# Mutating a minibinder against an Aha1-like domain

The target was an Activator of Hsp90 ATPase homologue 1/2-like C-terminal domain-containing protein.

Target sequence: MSTQPGETETGSIEISRVINAPAERIYNAFLDADALGKFSPPAGYTATYDHVEPEIGGTYHGTFTALETKESHSFGGEYVELMPHKRIVQSDQFETDTPEMQSVMTVTITLEEVEDSTTVTVRQEGIPKPIPEEDAATGWGMSLENLARLVEFPEAE

Its binding site combined aromatic and nonpolar surfaces with several acidic side chains, and faced a helical minibinder of 94 residues.

Starting binder sequence: HNSGGETPEDRIARAILDAFIAKKYHLLMEAVMNPGDKEKLEKVYADLIELYADVEALYNATKNPELREEIKSLMRRIERALAYVEEKLEELAQ

Here is the predicted structure of the unmutated complex.
């Protein structure tokens, strides 16, 4: 699936966050339906993932539901690259009848562990034009903050 | 606090700003996912107007120059969202 020339311009972003957790823990969270349900929604939303099939060519599907309005939107894609504890490349697309929101996105997650911390870098390409790049960056920033809370707290304490 | 830290007033303002940013994000998503729903777009527009007024009040109450710039940036993002919603409402009136 690809964006067609001349139809709609798309955006791209790249953001990073240092998370005080091993890359393995972060990698596994990105591929686990329960973890994704906890960390992926931006503030004001809940999320459910009805499947995550973490293998190349496997698919995933999720739904964000707004707390205030109870309106929801769904999305899904497939895994293009899985390099354990280092890199995930996946496609993503909104489930929508709105043509300008139908562009296929590519999300690249890169993990670089140094000592006991990991730099998580998210690159998102193919962002539908109605979503300003700064808003996409804000959404991922909120997700990565949630991820840090999920994986940085030691369970043994 | 240290020379790189925030004052208690700055921490309160930042918490409020973060809530406004989340609200703006939500309103934008409601609009972009529903560009053909007139009733929803009208509500989003009204809510964006109300949010803008709240953000402006925070700007006027904030002294820290860095925070003021962040708040002003949010005001401009809300203005762009208002323009988008206005455009879609005009299209639906055709």
């Amino acid at each position: 699936m690809s964006t067609q020339p001349g139809e709609t311009e798309t955006g791209s972003i790249e953001i990073s966050r240092v998370i005080n957790a091993p890359a393995e823990r972060i990698y596994n969270a990105f591929l686990d339906a329960d973890a994704l349900g906890k960390f992926s929604p931006p503030a004001g939303y809940t999320a459910t993932y009805d499947h995550v099939e973490p293998e190349i060519g496997g698919t995933y599907h999720g739904t964000f539901t707004a707390l205030e309005t109870k309106e929801s939107h769904s999305f899904g894609g497939e895994y293009v690259e899985l390099m354990p504890h280092k890199r995930i490349v996946q496609s993503d697309q909104f489930e929508t009848d709105t043509p300008e929101m139908q562009s296929v996105m590519t999300v690249t997650i890169t993990l670089e562990e140094v000592e006991d911390s990991t730099t998580v870098t998210v690159r998102q390409e193919g962002i539908p034009k109605p979503i300003p790049e700064e808003d996409a960056a804000t959404g991922w920033g909120m997700s990565l903050e949630n991820l840090a809370r999920l994986v940085e707290f030691p369970e043994a304490e | 606090h240290n020379s790189g830290g925030e004052t208690p007033e700055d921490r309160i303002a930042r918490a409020i700003l973060d809530a406004f940013i989340a609200k703006k994000y939500h309103l934008l998503m409601e609009a972009v996912m529903n560009p053909g729903d007139k009733e929803k777009l009208e509500k989003v527009y009204a809510d964006l107007i109300e949010l803008y007024a709240d953000v402006e009040a925070l700007y006027n109450a904030t002294k820290n120059p860095e925070l003021r710039e962040e708040i002003k940036s949010l005001m401009r993002r809300i203005e762009r969202a208002l323009a988008y919603v206005e455009e879609k409402l005009e299209e639906l009136a055709q």

On the target, strands contributed Y45, E71, H73 and F94, loops supplied P42, T98 and P130 to P132, and helices carried E100, M101, E134, D135 and M142. The binder met them mainly through helix 1, supported by helix 3.

All structures were computer models, and the effects on binding were predicted from them rather than measured. Each candidate was compared with the parent sequence, meaning the best design up to that point.

## E30N and M33Y

This candidate was expected to bind far more weakly than the parent sequence and was discarded. In binder helix 1, N30 nearly lost the glutamate's contact with target E71, while Y33 lay against target H73 and F94 as methionine had. The comparison could not divide the blame between the mutations.

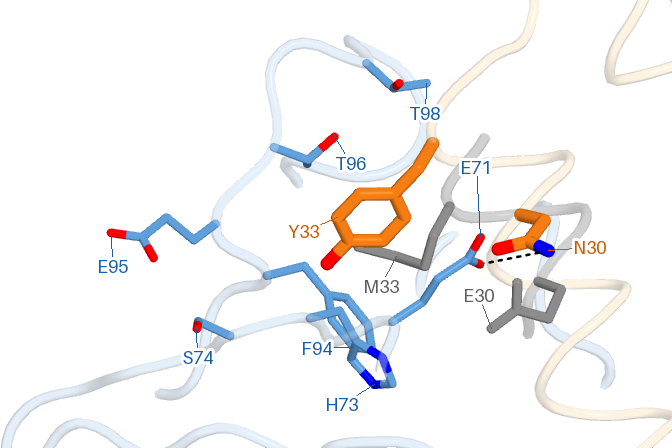
M33Y and E30N near target E71, H73 and F94, with old side chains gray, new ones orange and target residues blue. In every panel, a dashed line is a polar contact in that particular model; the text counts only contacts that most of the models share.

## K24Y and P35H

Predicted affinity was essentially unaltered, so the parent sequence stayed. In helix 1, Y24 replaced lysine's salt bridge to target D135 with a hydrogen bond and packing. In the following loop, H35 kept proline's contact with target T98 and added E100. Gains and losses may have cancelled.

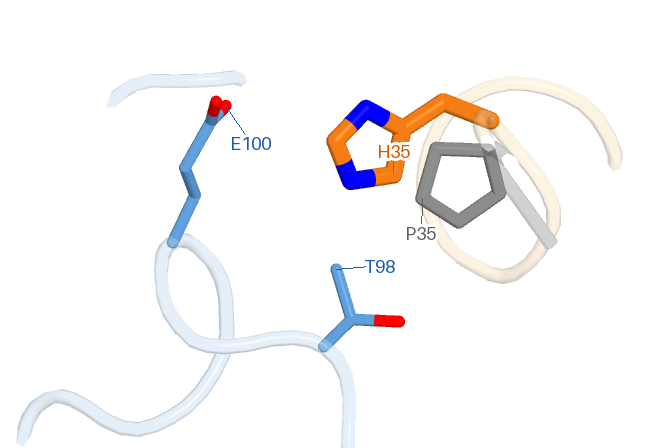
P35H beside target T98 and E100.

## M33F

After M33F, computed affinity was higher, and this candidate became the parent sequence. Phenylalanine retained methionine's contacts with target H73 and F94, reached T96 and M101, and made a backbone hydrogen bond to T98. Its broad, rigid ring probably filled this partly aromatic patch better than a flexible chain did.

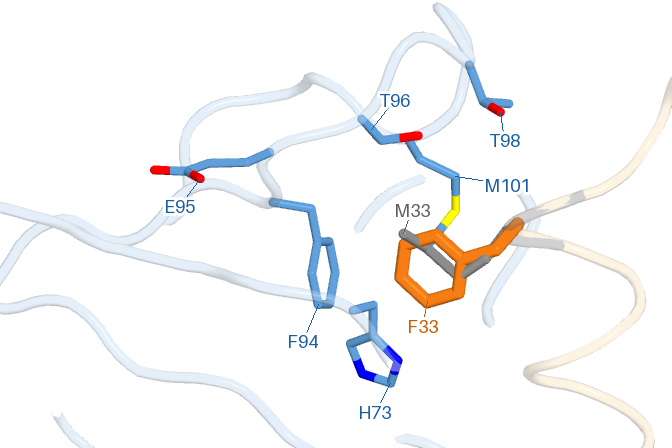
M33F among target H73, F94, T96, T98 and M101.

## Y25N and P35S

These mutations seemed unfavorable to modelled binding and were dropped. In helix 1, Y25 had covered target P42, Y45, G139 and M142, whereas the small, polar N25 met only D135. S35 barely reached target T98, where proline had rested. Either loss of packing could have mattered.

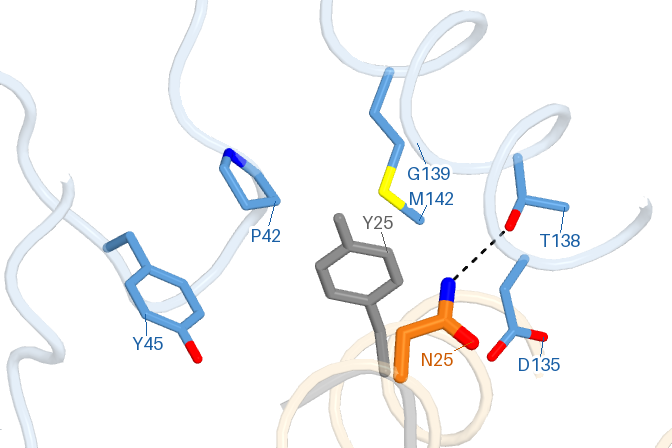
Y25N with target P42, Y45, D135, G139 and M142.

## E30Y

E30Y neither helped nor hurt predicted binding and was not kept. Glutamate had hydrogen-bonded to target T69 while sitting near the like charge of E71, and tyrosine packed against both. Relief from repulsion may have been offset by lost hydrogen bonding, including the backbone bond between binder F33 and target T98.

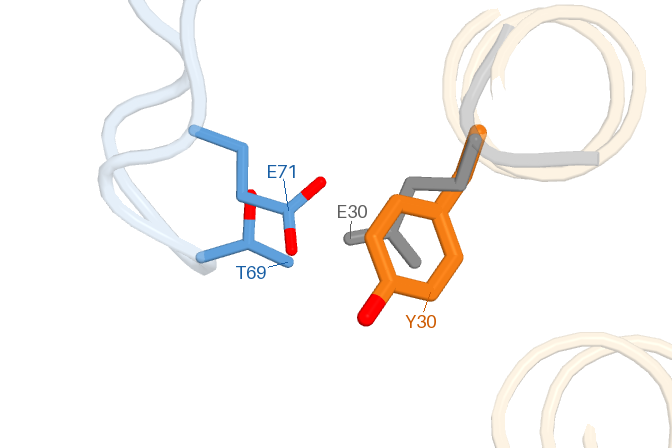
E30Y beside target T69 and E71.

## R77H and K88Y

This helix 3 candidate looked like a worse binder in the model and was set aside. H77 stayed against target E134 but lacked arginine's salt bridge to D135 and hydrogen bond to T138. Y88 gave up lysine's salt bridge to target E100 and only grazed P130. Removing positive charges opposite an acidic surface was a plausible cause.

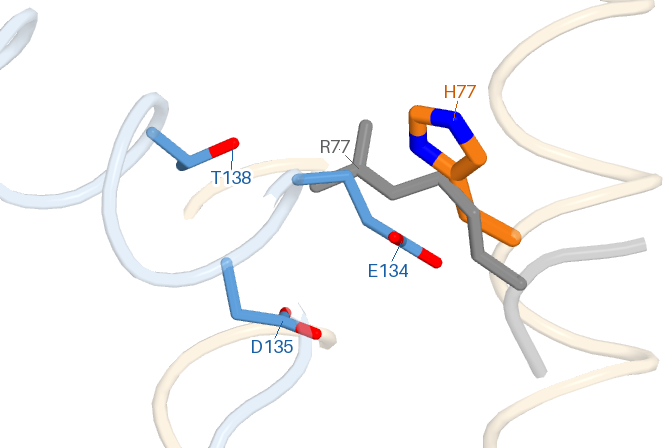
R77H near target E134, D135 and T138.

## V32W

V32W was expected to weaken binding, so valine stayed. From helix 1, it had touched target M101 and P130. Tryptophan added target I131, P132 and D135 and a hydrogen bond to the P130 backbone, but binder Y25, L28 and M29 lost earlier contacts. The bulky ring may have disturbed its neighbours' fit.

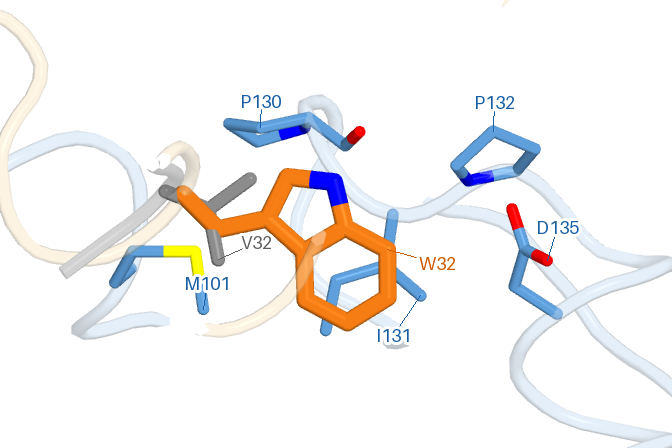
V32W among target M101, P130, I131, P132 and D135.

## R77E

Predicted affinity for R77E was about unchanged, and arginine was retained. Glutamate still lay against target E134, but lost the bonds to D135 and T138 and put a negative charge near D135. The contacts did not explain this tolerance, which hinted that K88Y had been the costlier partner of R77H.

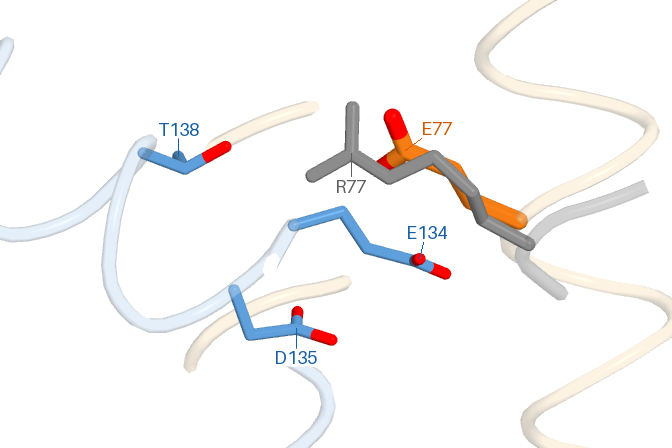
R77E near target E134, D135 and T138.

## E30Q

After E30Q, computed affinity was lower, and the parent sequence stood. Glutamine removed the repulsion with target E71, but scarcely touched it and lost the hydrogen bond to target T69. Since uncharged tyrosine had been tolerated, keeping contact here probably mattered more than charge.

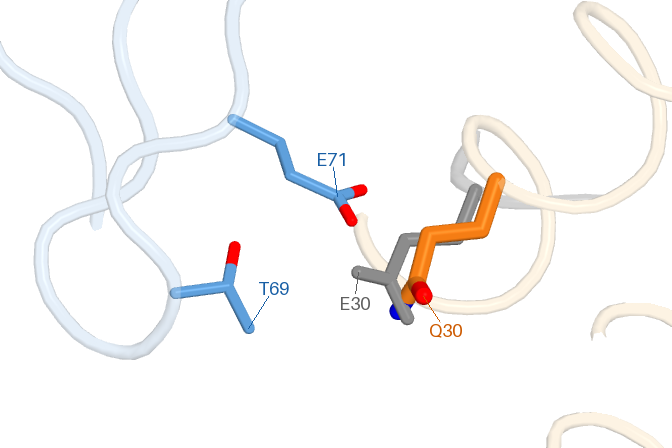
E30Q beside target T69 and E71.

## I21K and L28V

These helix 1 mutations appeared favorable to predicted binding, and both entered the parent sequence. Position 21 only brushed target T138 before and after. The shorter V28 kept leucine's contact with target D135 and added P132.

Nearby, binder A22 reached target M142, and binder K24 gained a salt bridge to target E134, although binder H26 and R77 lost polar contacts. A smaller side chain may have let the helix settle more snugly.

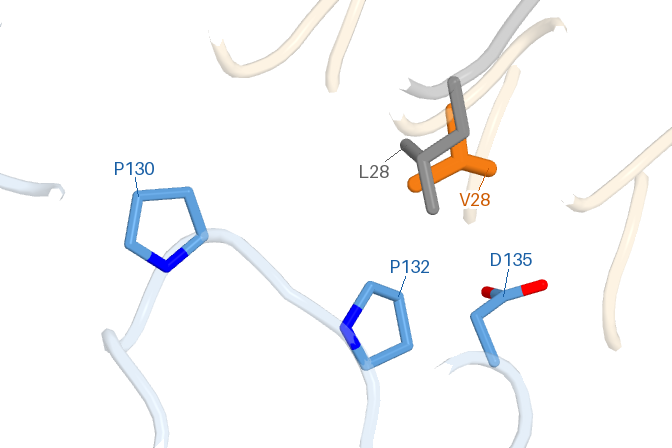
L28V with target P130, P132 and D135.

## K21I and F33M

Restoring these starting residues hurt modelled binding, so neither was kept. I21 sat more firmly against target T138 than lysine had, while M33 held target H73 but lost the ring's contacts with F94 and M101. This agreed with the earlier benefit of M33F alone.

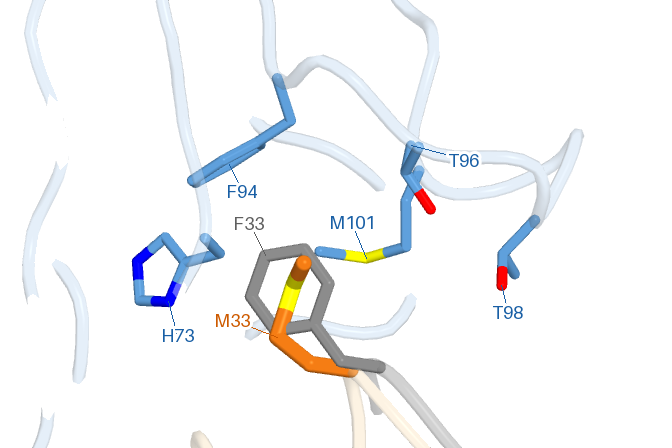
F33M among target H73, F94 and M101.

## K24V and V28I

This candidate looked like a far worse binder in the prediction and was rejected. V24 could not replace lysine's salt bridges to target E134 and D135. I28, though larger than valine, only skimmed target P132 and D135. Charge pairing and packing had deteriorated together.

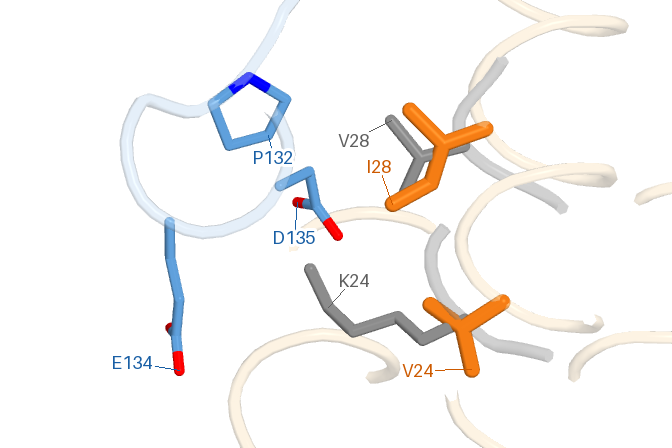
V28I and K24V near target P132, E134 and D135.

## K21S and P35F

Weaker binding was expected from this pair, which was dropped. Like lysine, S21 hardly met target T138. F35 lay against target P130 instead of proline's partner, T98. Losing proline's backbone constraint may have altered the loop, although that effect was not isolated.

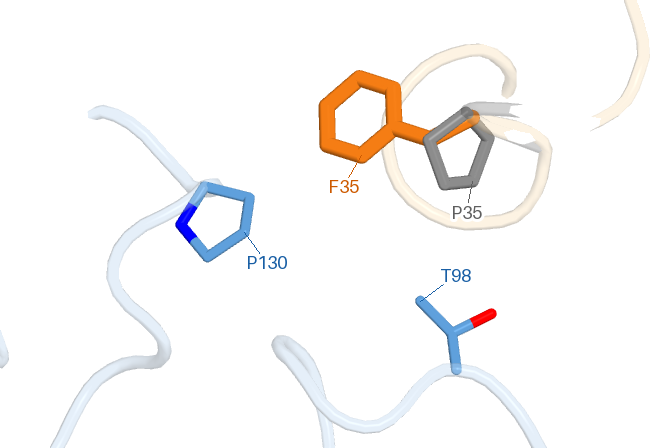
P35F with target T98 and P130.

## H26I and V28N

Predicted affinity was compromised, and the parent sequence remained. In helix 1, I26 preserved histidine's contact with target Y45 and added G44. N28 largely lost valine's packing against target P132 and D135, and binder K24 lost its bridge to target E134. A polar amide may have been a poor match for the target's proline ring.

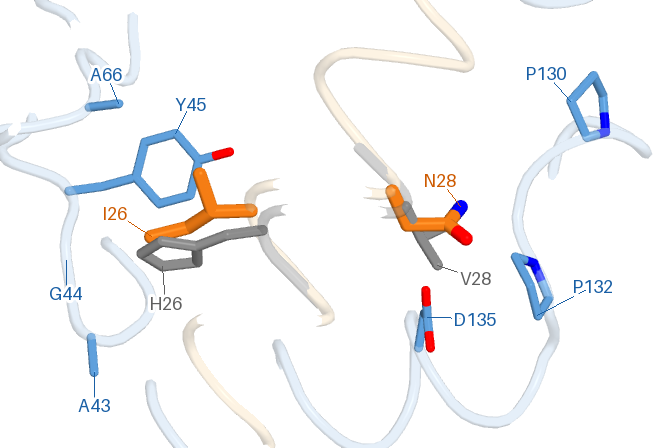
H26I and V28N with target G44, Y45, P132 and D135.

## K24Q and F33Y

After these mutations, computed affinity was far lower, and both were discarded. Neutral Q24 offered a hydrogen bond to target D135 in place of salt bridges to E134 and D135. Y33 kept phenylalanine's partners and added target T96. The lost charge was a likely cause, but burying a hydroxyl could also have been costly.

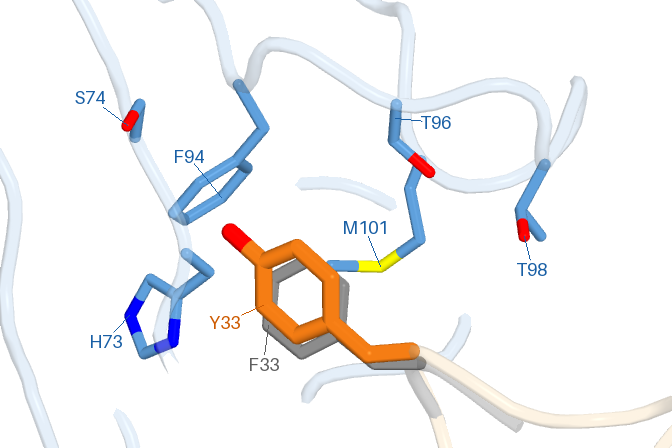
F33Y among target H73, F94, T96 and M101.

## K24I and R80K

This pair seemed unfavorable to modelled binding and was not adopted. I24 lost lysine's salt bridges to target E134 and D135. In helix 3, K80 kept arginine's charge but not its bridge to target E134, perhaps through shorter reach. Binder R77 regained bonds to target D135 and T138, apparently without compensating fully.

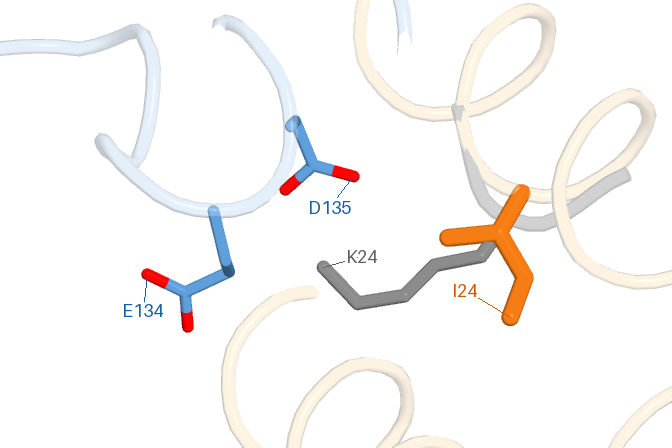
K24I beside target E134 and D135.

## Y25F

Y25F made little difference to predicted binding, so tyrosine stayed. Phenylalanine preserved the packing against target P42, Y45, D135, G139 and M142, and added T138. The ring therefore seemed to matter more than its hydroxyl.

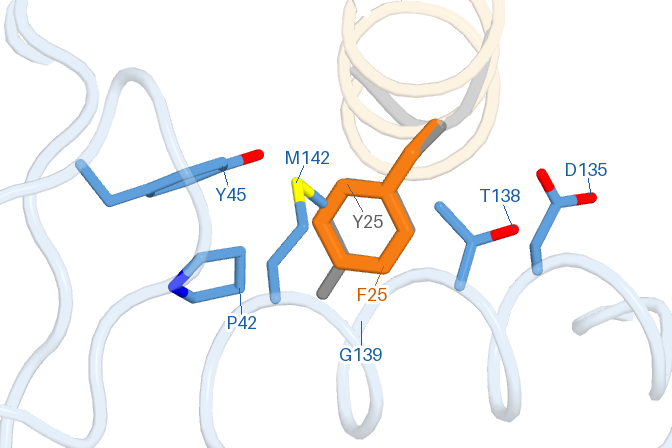
Y25F among target P42, Y45, D135, T138, G139 and M142.

## V28L

V28L looked like a far worse binder in the model, and valine was retained. Leucine touched the same target residues, P132 and D135, but binder A22 lost target M142 and binder K24 lost its bridge to target E134. Those contacts had arrived with I21K and L28V, so this single reversal pointed to valine as the source of that gain.

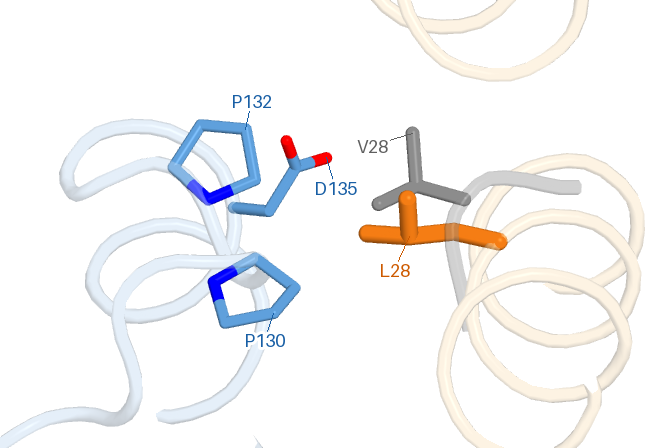
V28L with target P130, P132 and D135.

## The design with I21K, L28V and M33F

The best design overall carried these three mutations and was predicted to bind better than the starting sequence, with a confidently modelled interface.

Final binder sequence: HNSGGETPEDRIARAILDAFKAKKYHLVMEAVFNPGDKEKLEKVYADLIELYADVEALYNATKNPELREEIKSLMRRIERALAYVEEKLEELAQ

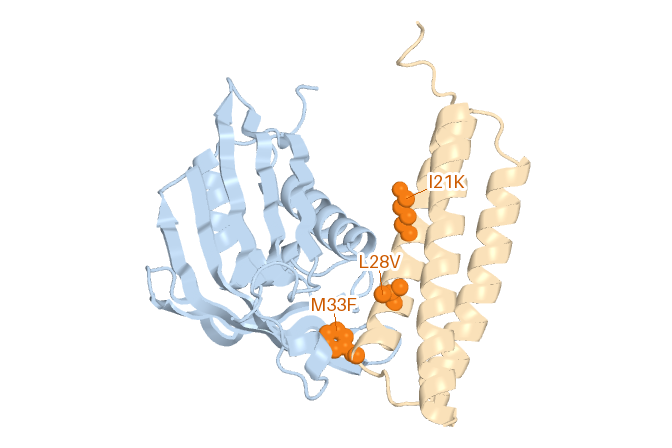
The final complex, with the target pale blue, the binder pale orange and the side chains changed by I21K, L28V and M33F as orange spheres.

## What this target wanted from a binder

The predictions favored a closely fitted helix 1. That meant phenylalanine at binder position 33 against target H73, F94 and M101, a compact valine at 28 against target P132 and D135, and an aromatic ring at 25 over target P42, Y45 and M142. Valine was preferred to tryptophan at 32, and glutamate or tyrosine to glutamine at 30.

They also favored keeping binder K24 and R80 by the acidic patch at target E134 and D135, binder K88 by target E100, and binder P35 by target T98, although that evidence came from paired mutations. The charge of binder R77 appeared dispensable.

The changes to avoid were larger or polar residues at binder position 28, tryptophan at 32, aliphatic residues or glutamine at 24, and possibly tyrosine at 33. Extra contacts alone did not ensure better predicted binding, and a side chain's effect on its neighbours deserved as much attention as its own packing.